The target is ferrous iron transport protein A from Sphaerisporangium, or possibly one domain of it: MEYTVKVRRGVDAEAWGMRIGIRRFTGGDGPRAVLLGVRAAGAAEPEAFLLGPGESAEAGGRVLVVREIAAEHVLVASEGEPWPGAGTEPPA

The starting nanobody, numbered sequentially along its chain, is: QVQLQESGGGLVQAGGSLRLSCAASGSTFSIYNMGWYRQAPGKQRELVAHSNRNGGTYYADSVKGRFTISRDNAKNTVYLQMNSLKPEDTAVYYCNAVRLTPSGGLDEYWGQGTQVTVSS

Modelled complex:
Amino acid sequence: MEYTVKVRRGVDAEAWGMRIGIRRFTGGDGPRAVLLGVRAAGAAEPEAFLLGPGESAEAGGRVLVVREIAAEHVLVASEGEPWPGAGTEPPA
Amino acid sequence: QVQLQESGGGLVQAGGSLRLSCAASGSTFSIYNMGWYRQAPGKQRELVAHSNRNGGTYYADSVKGRFTISRDNAKNTVYLQMNSLKPEDTAVYYCNAVRLTPSGGLDEYWGQGTQVTVSS
């Protein structure tokens, strides 16, 4: 089952055993995209992905999809509960 | 440091095709997300297409179905195949490479640009 996590600008989210953060939004008049930084559990280094709406990247053995890019956040989706055992609520 | 050099620009009639190339030197190409941006006179630079290092591509709505980004890691080169060109595609096209450093900072490079002019 697909779940969606809101990732806010300036605040990394923890979901699916990953730390996910916005590094920047694309500027200019064209379609918006986002540069996401992702550090999966056990990874020595973070990875970055430049993604537009509906685009995906593989990280931490799973597919992350950007469902929406808004002014101050993005919606990131993946299969499986973001916080197993805690329902859909993010950790503190 | 990484240096990026675009080529393949030029003058083409509307409906024509061009293939842009961007050759990278100075670092391992395969660790970067690669993209193409364009800038027309008096406008801001805009994202046209990108190819993430682990797969996945993005295209601006105005070029979907007409442009294709591809990469050849063995040649350290990214390509933009541009078909069905329109006068509004006229711009300087820039290659971009970006990744995160181990400390989480941005490691980003731009080429010098190649002019594409589409006549009606």

Nothing here has been assayed, and all structures and effects on binding are a model's predictions.

Round 1 makes the mutation V98→L in the binder's CDR3, where valine only grazes target L35. The variant scores above the starting design and becomes the reference, the running best on which later mutations are made. Leucine packs against target L35, and elsewhere binder S62 gains a hydrogen bond to target D29. The extra carbon probably closes a gap between two hydrophobic side chains.

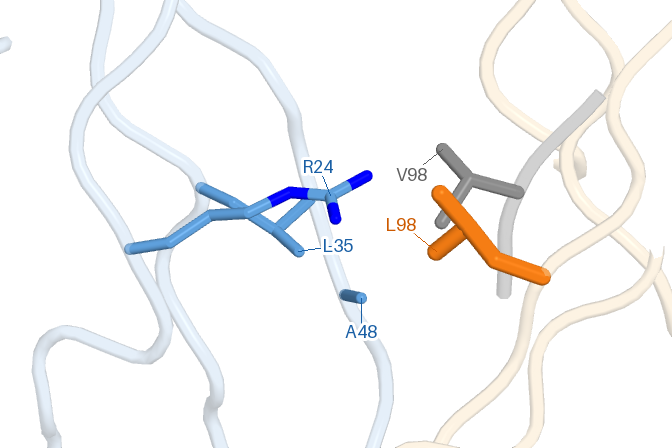
V98→L, with the old side chain in gray, the new one in orange, and target R24, L35 and A48 in blue. In every panel, a dashed line is a polar contact in that particular model; the text follows the consensus of the predictions, so the two can differ.

Round 2 combines R53→L + L98→I + L100→F. In the reference, R53 in CDR2 forms a salt bridge with target E47, L98 rests on target L35, and L100 in CDR3 lies against target R23, G37, P46, E47 and A48. The result is a far poorer predicted binder and is dropped. The model cannot place it reliably, so lost charge, altered branching and aromatic bulk all remain possible causes.

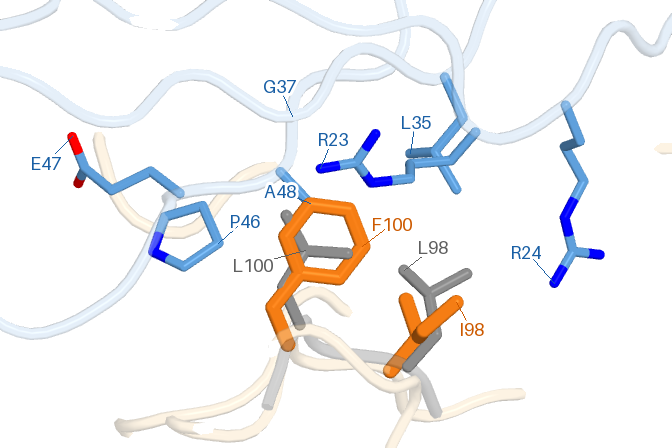
L100→F and L98→I among target R23, L35, P46, E47 and A48.

Round 3 tries N52→D in CDR2. The asparagine contacts target F49 and hydrogen-bonds to the backbone of target L50. The variant scores about level with the reference, so N52 stays. Aspartate only brushes target A48, F49 and L50. It lacks the amide's hydrogen-bond donor but has nearly the same shape, which may be what matters here.

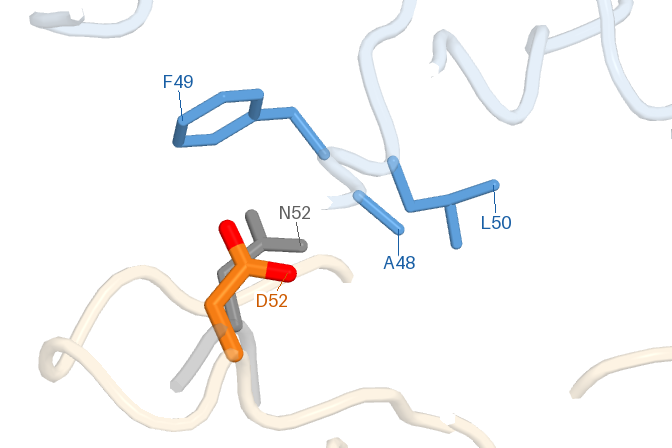
N52→D beside target A48, F49 and L50.

Round 4 makes T101→N at a CDR3 position in slight contact with target P46. This scores below the reference and is discarded. Asparagine touches the same proline just as lightly, so the contacts do not explain the loss.

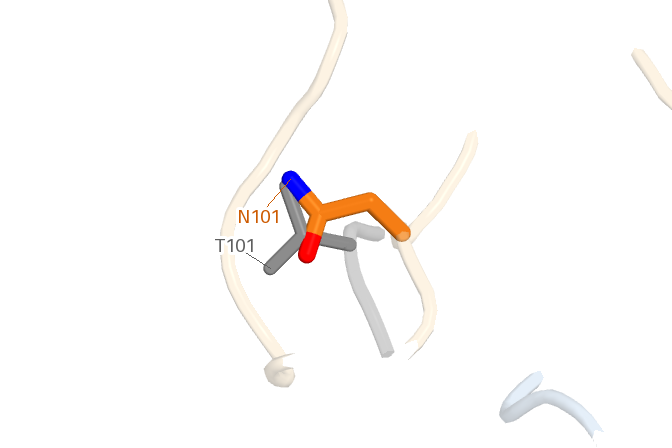
T101→N, with no target residue close enough to draw.

Round 5 brings together Y58→Q + L98→F + L100→N. Y58 in CDR2 lies on target A33 and L50, while the leucines cover target L35 and the patch around target P46. The variant scores far below the reference and is set aside, with no dependable model of its complex. Making two packing residues polar could cost hydrophobic burial, and phenylalanine might crowd position 98, but these effects cannot be separated.

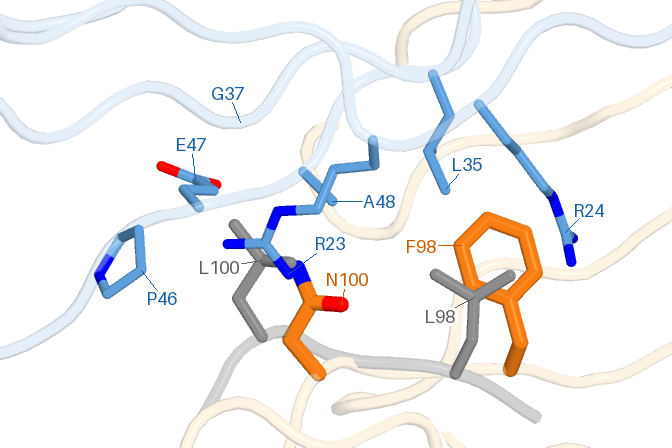
L100→N and L98→F with target R23, L35, P46, E47 and A48.

Round 6 introduces N52→D + N54→R + T101→S. Beforehand, N52 contacts target F49 and the L50 backbone, its CDR2 neighbor N54 hydrogen-bonds to target E47, and T101 grazes target P46. This is a better predicted binder, and all three mutations enter the reference. R54 now forms a salt bridge with target E47, while binder R53 gives up its own bridge and packs against that glutamate. D52 and S101 make only light contacts. The new charge pair is a plausible source of the gain, although this round alone cannot assign credit.

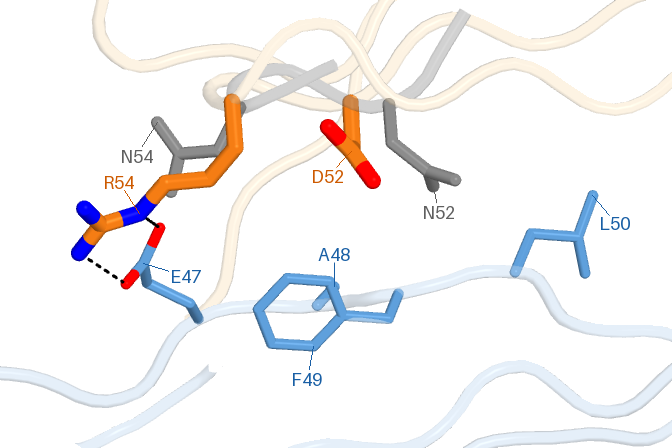
N52→D and N54→R facing target E47, A48, F49 and L50.

Round 7 tests T28→G + S103→G + G105→D. T28 in CDR1 and G105 in CDR3 have no persistent target contact, and S103 in CDR3 just reaches target R39. Predicted binding is essentially unchanged, and the reference stands. None of the new residues engages the target. Binder R53 regains its salt bridge with target E47, without net benefit.

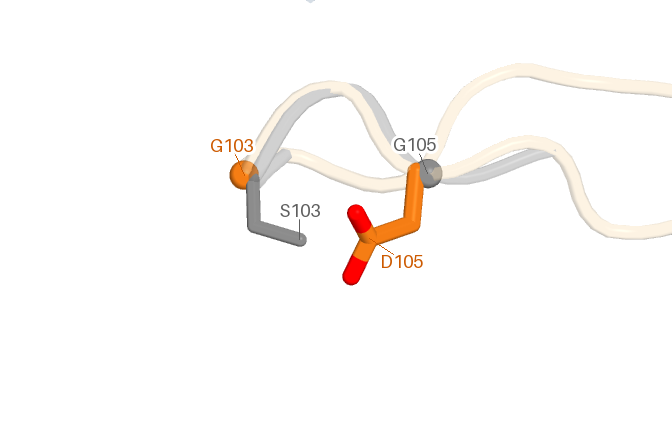
S103→G and G105→D, with no target residue within drawing range.

Round 8 takes G105→D alone, replacing a glycine that has no regular partner on the target. It scores about the same as the reference and is not kept. Aspartate finds no partner either, so its charge probably faces solvent.

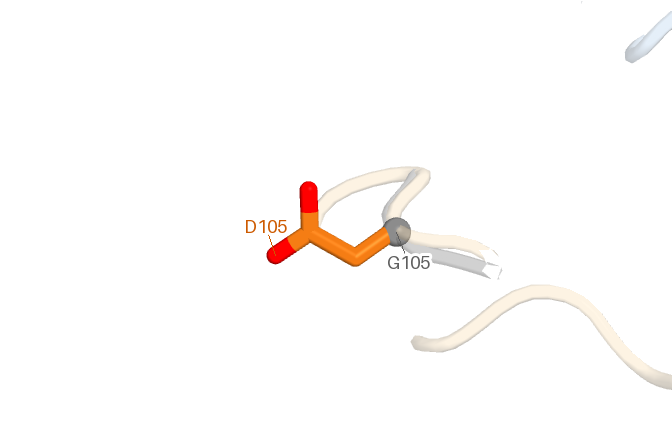
G105→D, with no target residue near enough to show.

Round 9 makes D107→L, at another CDR3 position without lasting target contact. The outcome is roughly a tie, and D107 stays. Leucine also remains off the target, and a hydrophobic side chain generally helps only when it has a surface to bury against. Binder E46 no longer sits near the like charge of target D29, but no advantage follows.

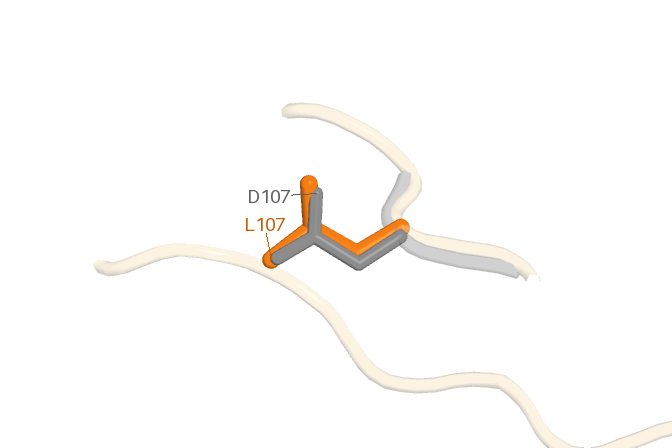
D107→L, with the target too distant to be drawn.

Round 10 applies R54→N to the arginine that pairs with target E47. The variant scores below the reference, so R54 is retained. Asparagine offers a hydrogen bond in place of the salt bridge, binder R53 stops packing on target E47, and binder D52 settles against target F49. This single reversal isolates part of round 6 and supports the inference that a positive charge at 54 suits the glutamate better than a neutral amide does.

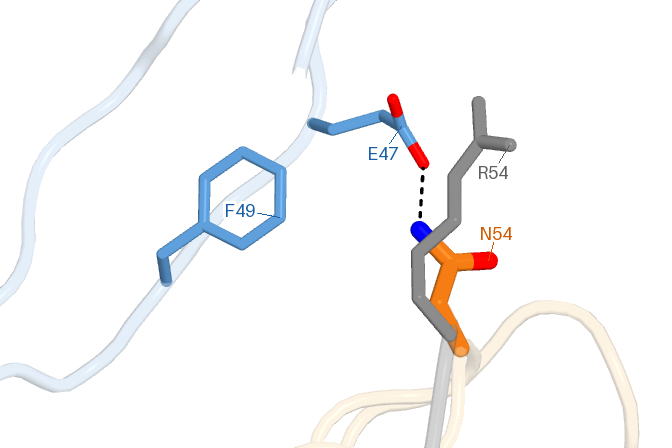
R54→N next to target E47 and F49.

Round 11 tries M34→L in CDR1, where methionine has no stable contact with the target. It is neither a better nor a poorer predicted binder to any clear degree, and is not adopted. Leucine likewise stays off the interface, while binder N33 gains packing on target A48 and binder R53 loses it on target E47. The nanobody seems to absorb this conservative swap with small adjustments.

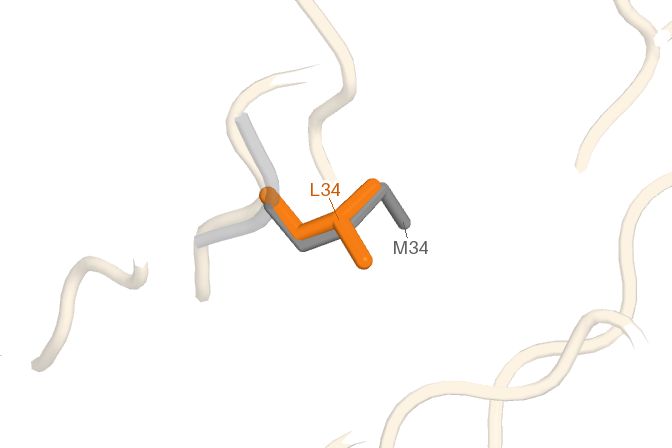
M34→L, with no target residue close by to draw.

Round 12 combines R54→L + Y58→W + E108→Q. R54 and the CDR3 residue E108 form salt bridges with target E47 and R24 respectively, and Y58 covers target A33 and L50. A poorer predicted binder results, leaving the reference in place. Binder L54 packs on target E47 and F49, tryptophan keeps the tyrosine's partners, and Q108 hydrogen-bonds to target R24. Target E47 also regains its bridge to binder R53 and loses its packing with binder L100. Neutralizing two paired charges is a likely cost, though the larger ring may contribute.

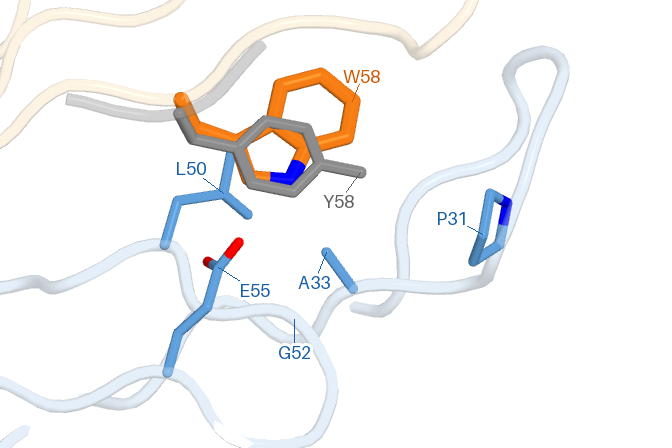
Y58→W with target P31, A33, L50, G52 and E55.

Round 13 makes N33→R in CDR1, where asparagine hydrogen-bonds to the backbone of target A48. The variant scores far below the reference and is rejected. No trustworthy binding arrangement emerges. A short side chain that already reaches the target's backbone probably leaves too little room for arginine.

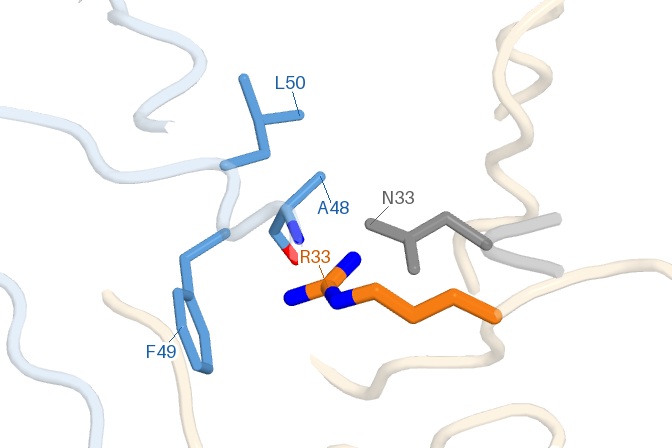
N33→R alongside target A48, F49 and L50.

Round 14 tests Y58→A + R99→K + E108→W. Y58 sits on target A33 and L50, while in CDR3, R99 bridges to target E45 and E108 to target R24. This is a much poorer predicted binder and goes no further. Its position on the target is uncertain. Alanine removes a ring, lysine shortens a charged side chain and tryptophan replaces an acid with bulk, and any of these could be responsible.

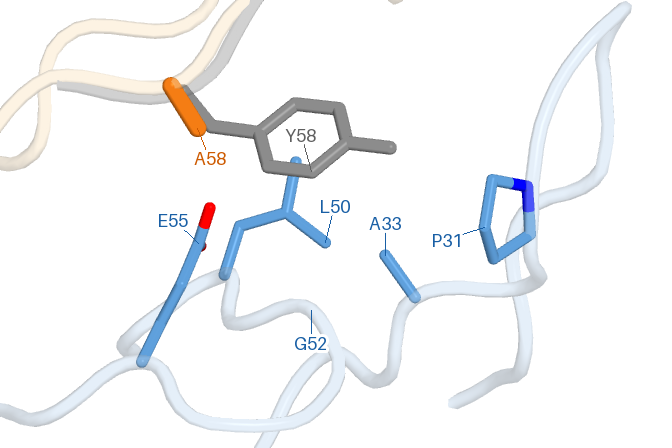
Y58→A, laid onto the earlier design's pose, near target P31, A33, L50, G52 and E55.

Round 15 puts N33→T at the position that bonds to the backbone of target A48. It scores far below the reference, and asparagine stays. Threonine loses the hydrogen bond and only skims that alanine. Elsewhere, binder L47 gains contact with target G27, binder E46 moves from target D29, and binder R53 stops packing on target E47. Taken with round 13, this suggests that the site needs asparagine's particular reach and geometry, beyond mere polarity.

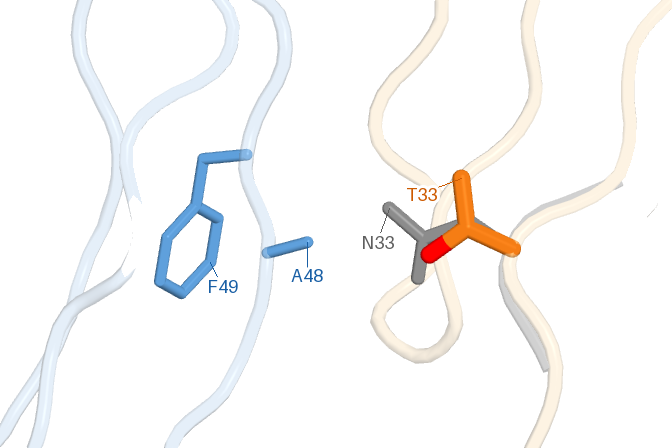
N33→T beside target A48 and F49.

Round 16 makes T28→G + I31→L + S103→G. The two CDR1 residues lack consistent target contacts, and S103 lightly touches target R39. The variant scores on a par with the reference and is not carried forward. All three new residues stay clear of the target, which may explain the tolerance. Binder R53 bridges to target E47 again, and binder E46 parts from target D29.

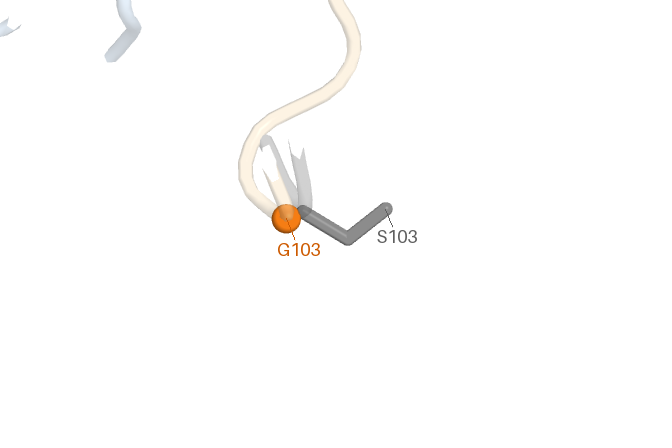
S103→G, with no target residue near enough to appear.

Round 17 regroups earlier mutations as T28→G + I31→L + G105→D, all at positions with no sustained target contact. Predicted binding hardly moves, and the reference holds. The replacements add no contacts of their own. Once more the bridge from binder R53 to target E47 returns without a gain, a reminder that an extra modelled contact need not improve a design.

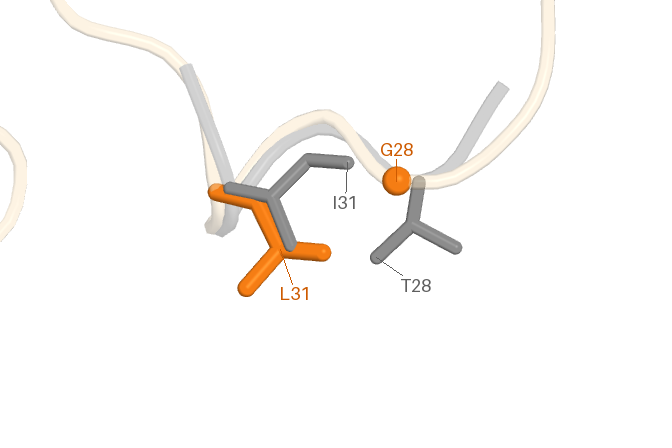
I31→L and T28→G, with no target residue in drawing distance.

Round 18 tries L98→W + L100→R + E108→Q. L98 packs against target L35, L100 against target R23, P46, E47 and A48, and E108 pairs with target R24. The variant is a far poorer predicted binder and is dropped. The model finds no convincing placement for it. Tryptophan may be too large, and adding a positive charge while removing a negative one may be unfavorable beside two target arginines.

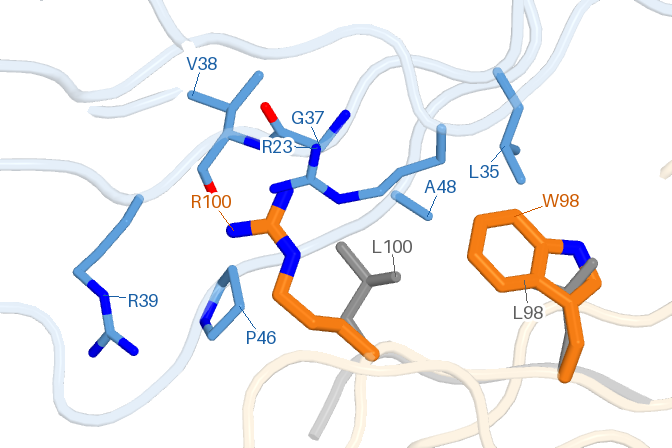
L100→R and L98→W, laid onto the earlier design's pose, with target R23, L35, R39, P46 and A48.

Round 19 makes D52→S, where aspartate lightly contacts target A48 and F49. This scores far below the reference, so D52 remains. Serine has no steady hold on the target, binder N33 loses its hydrogen bond to the target A48 backbone, and binder R53 loses its packing on target E47. Since asparagine and aspartate perform alike here, a side chain of their size may help position its neighbors.

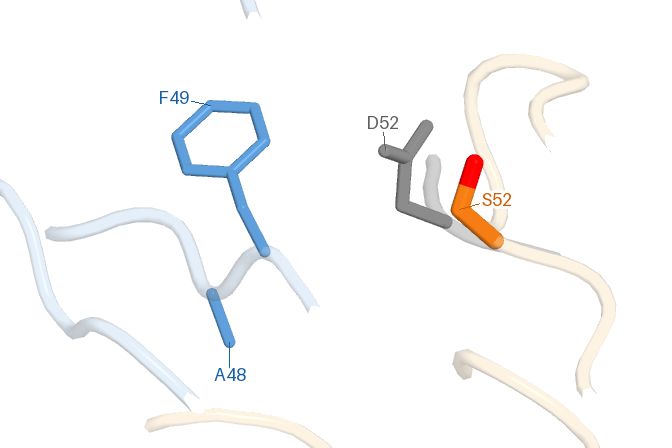
D52→S near target A48 and F49.

The best design overall is the reference from round 6, which carries N52→D + N54→R + V98→L + T101→S. It is a far better predicted binder than the start, with a confidently modelled interface: QVQLQESGGGLVQAGGSLRLSCAASGSTFSIYNMGWYRQAPGKQRELVAHSDRRGGTYYADSVKGRFTISRDNAKNTVYLQMNSLKPEDTAVYYCNALRLSPSGGLDEYWGQGTQVTVSS

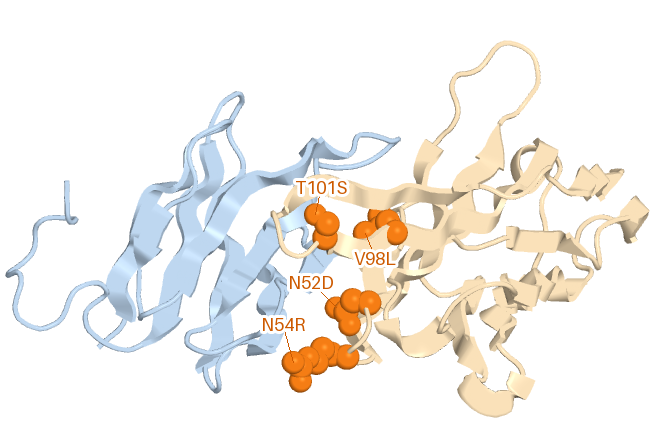
The whole final complex, with the target in pale blue, the binder in pale orange and side chains that differ from the start as orange spheres.

Against this target, the predictions favor closely fitted hydrophobic packing flanked by complementary charges. Single mutations give the firmest guidance. They favor leucine over valine at binder position 98 against target L35, arginine over asparagine at 54 against target E47, and asparagine at 33 for the target A48 backbone. Position 52 does best with aspartate or asparagine.

The modelled interface also rests on binder L100 against target R23 and P46 to A48, on binder L47, H50 and Y58 around target L50, and on salt bridges from binder R99 and E108 to target E45 and R24. Keeping these looks prudent, although none is mutated alone.

The predictions disfavor arginine or threonine at binder position 33, serine at 52 and asparagine at 101, along with combinations that replace both L98 and L100 or give up the E108 charge pair. The changes tried at binder positions 28, 31, 34, 103, 105 and 107, which have little or no target contact, are tolerated but bring no predicted gain.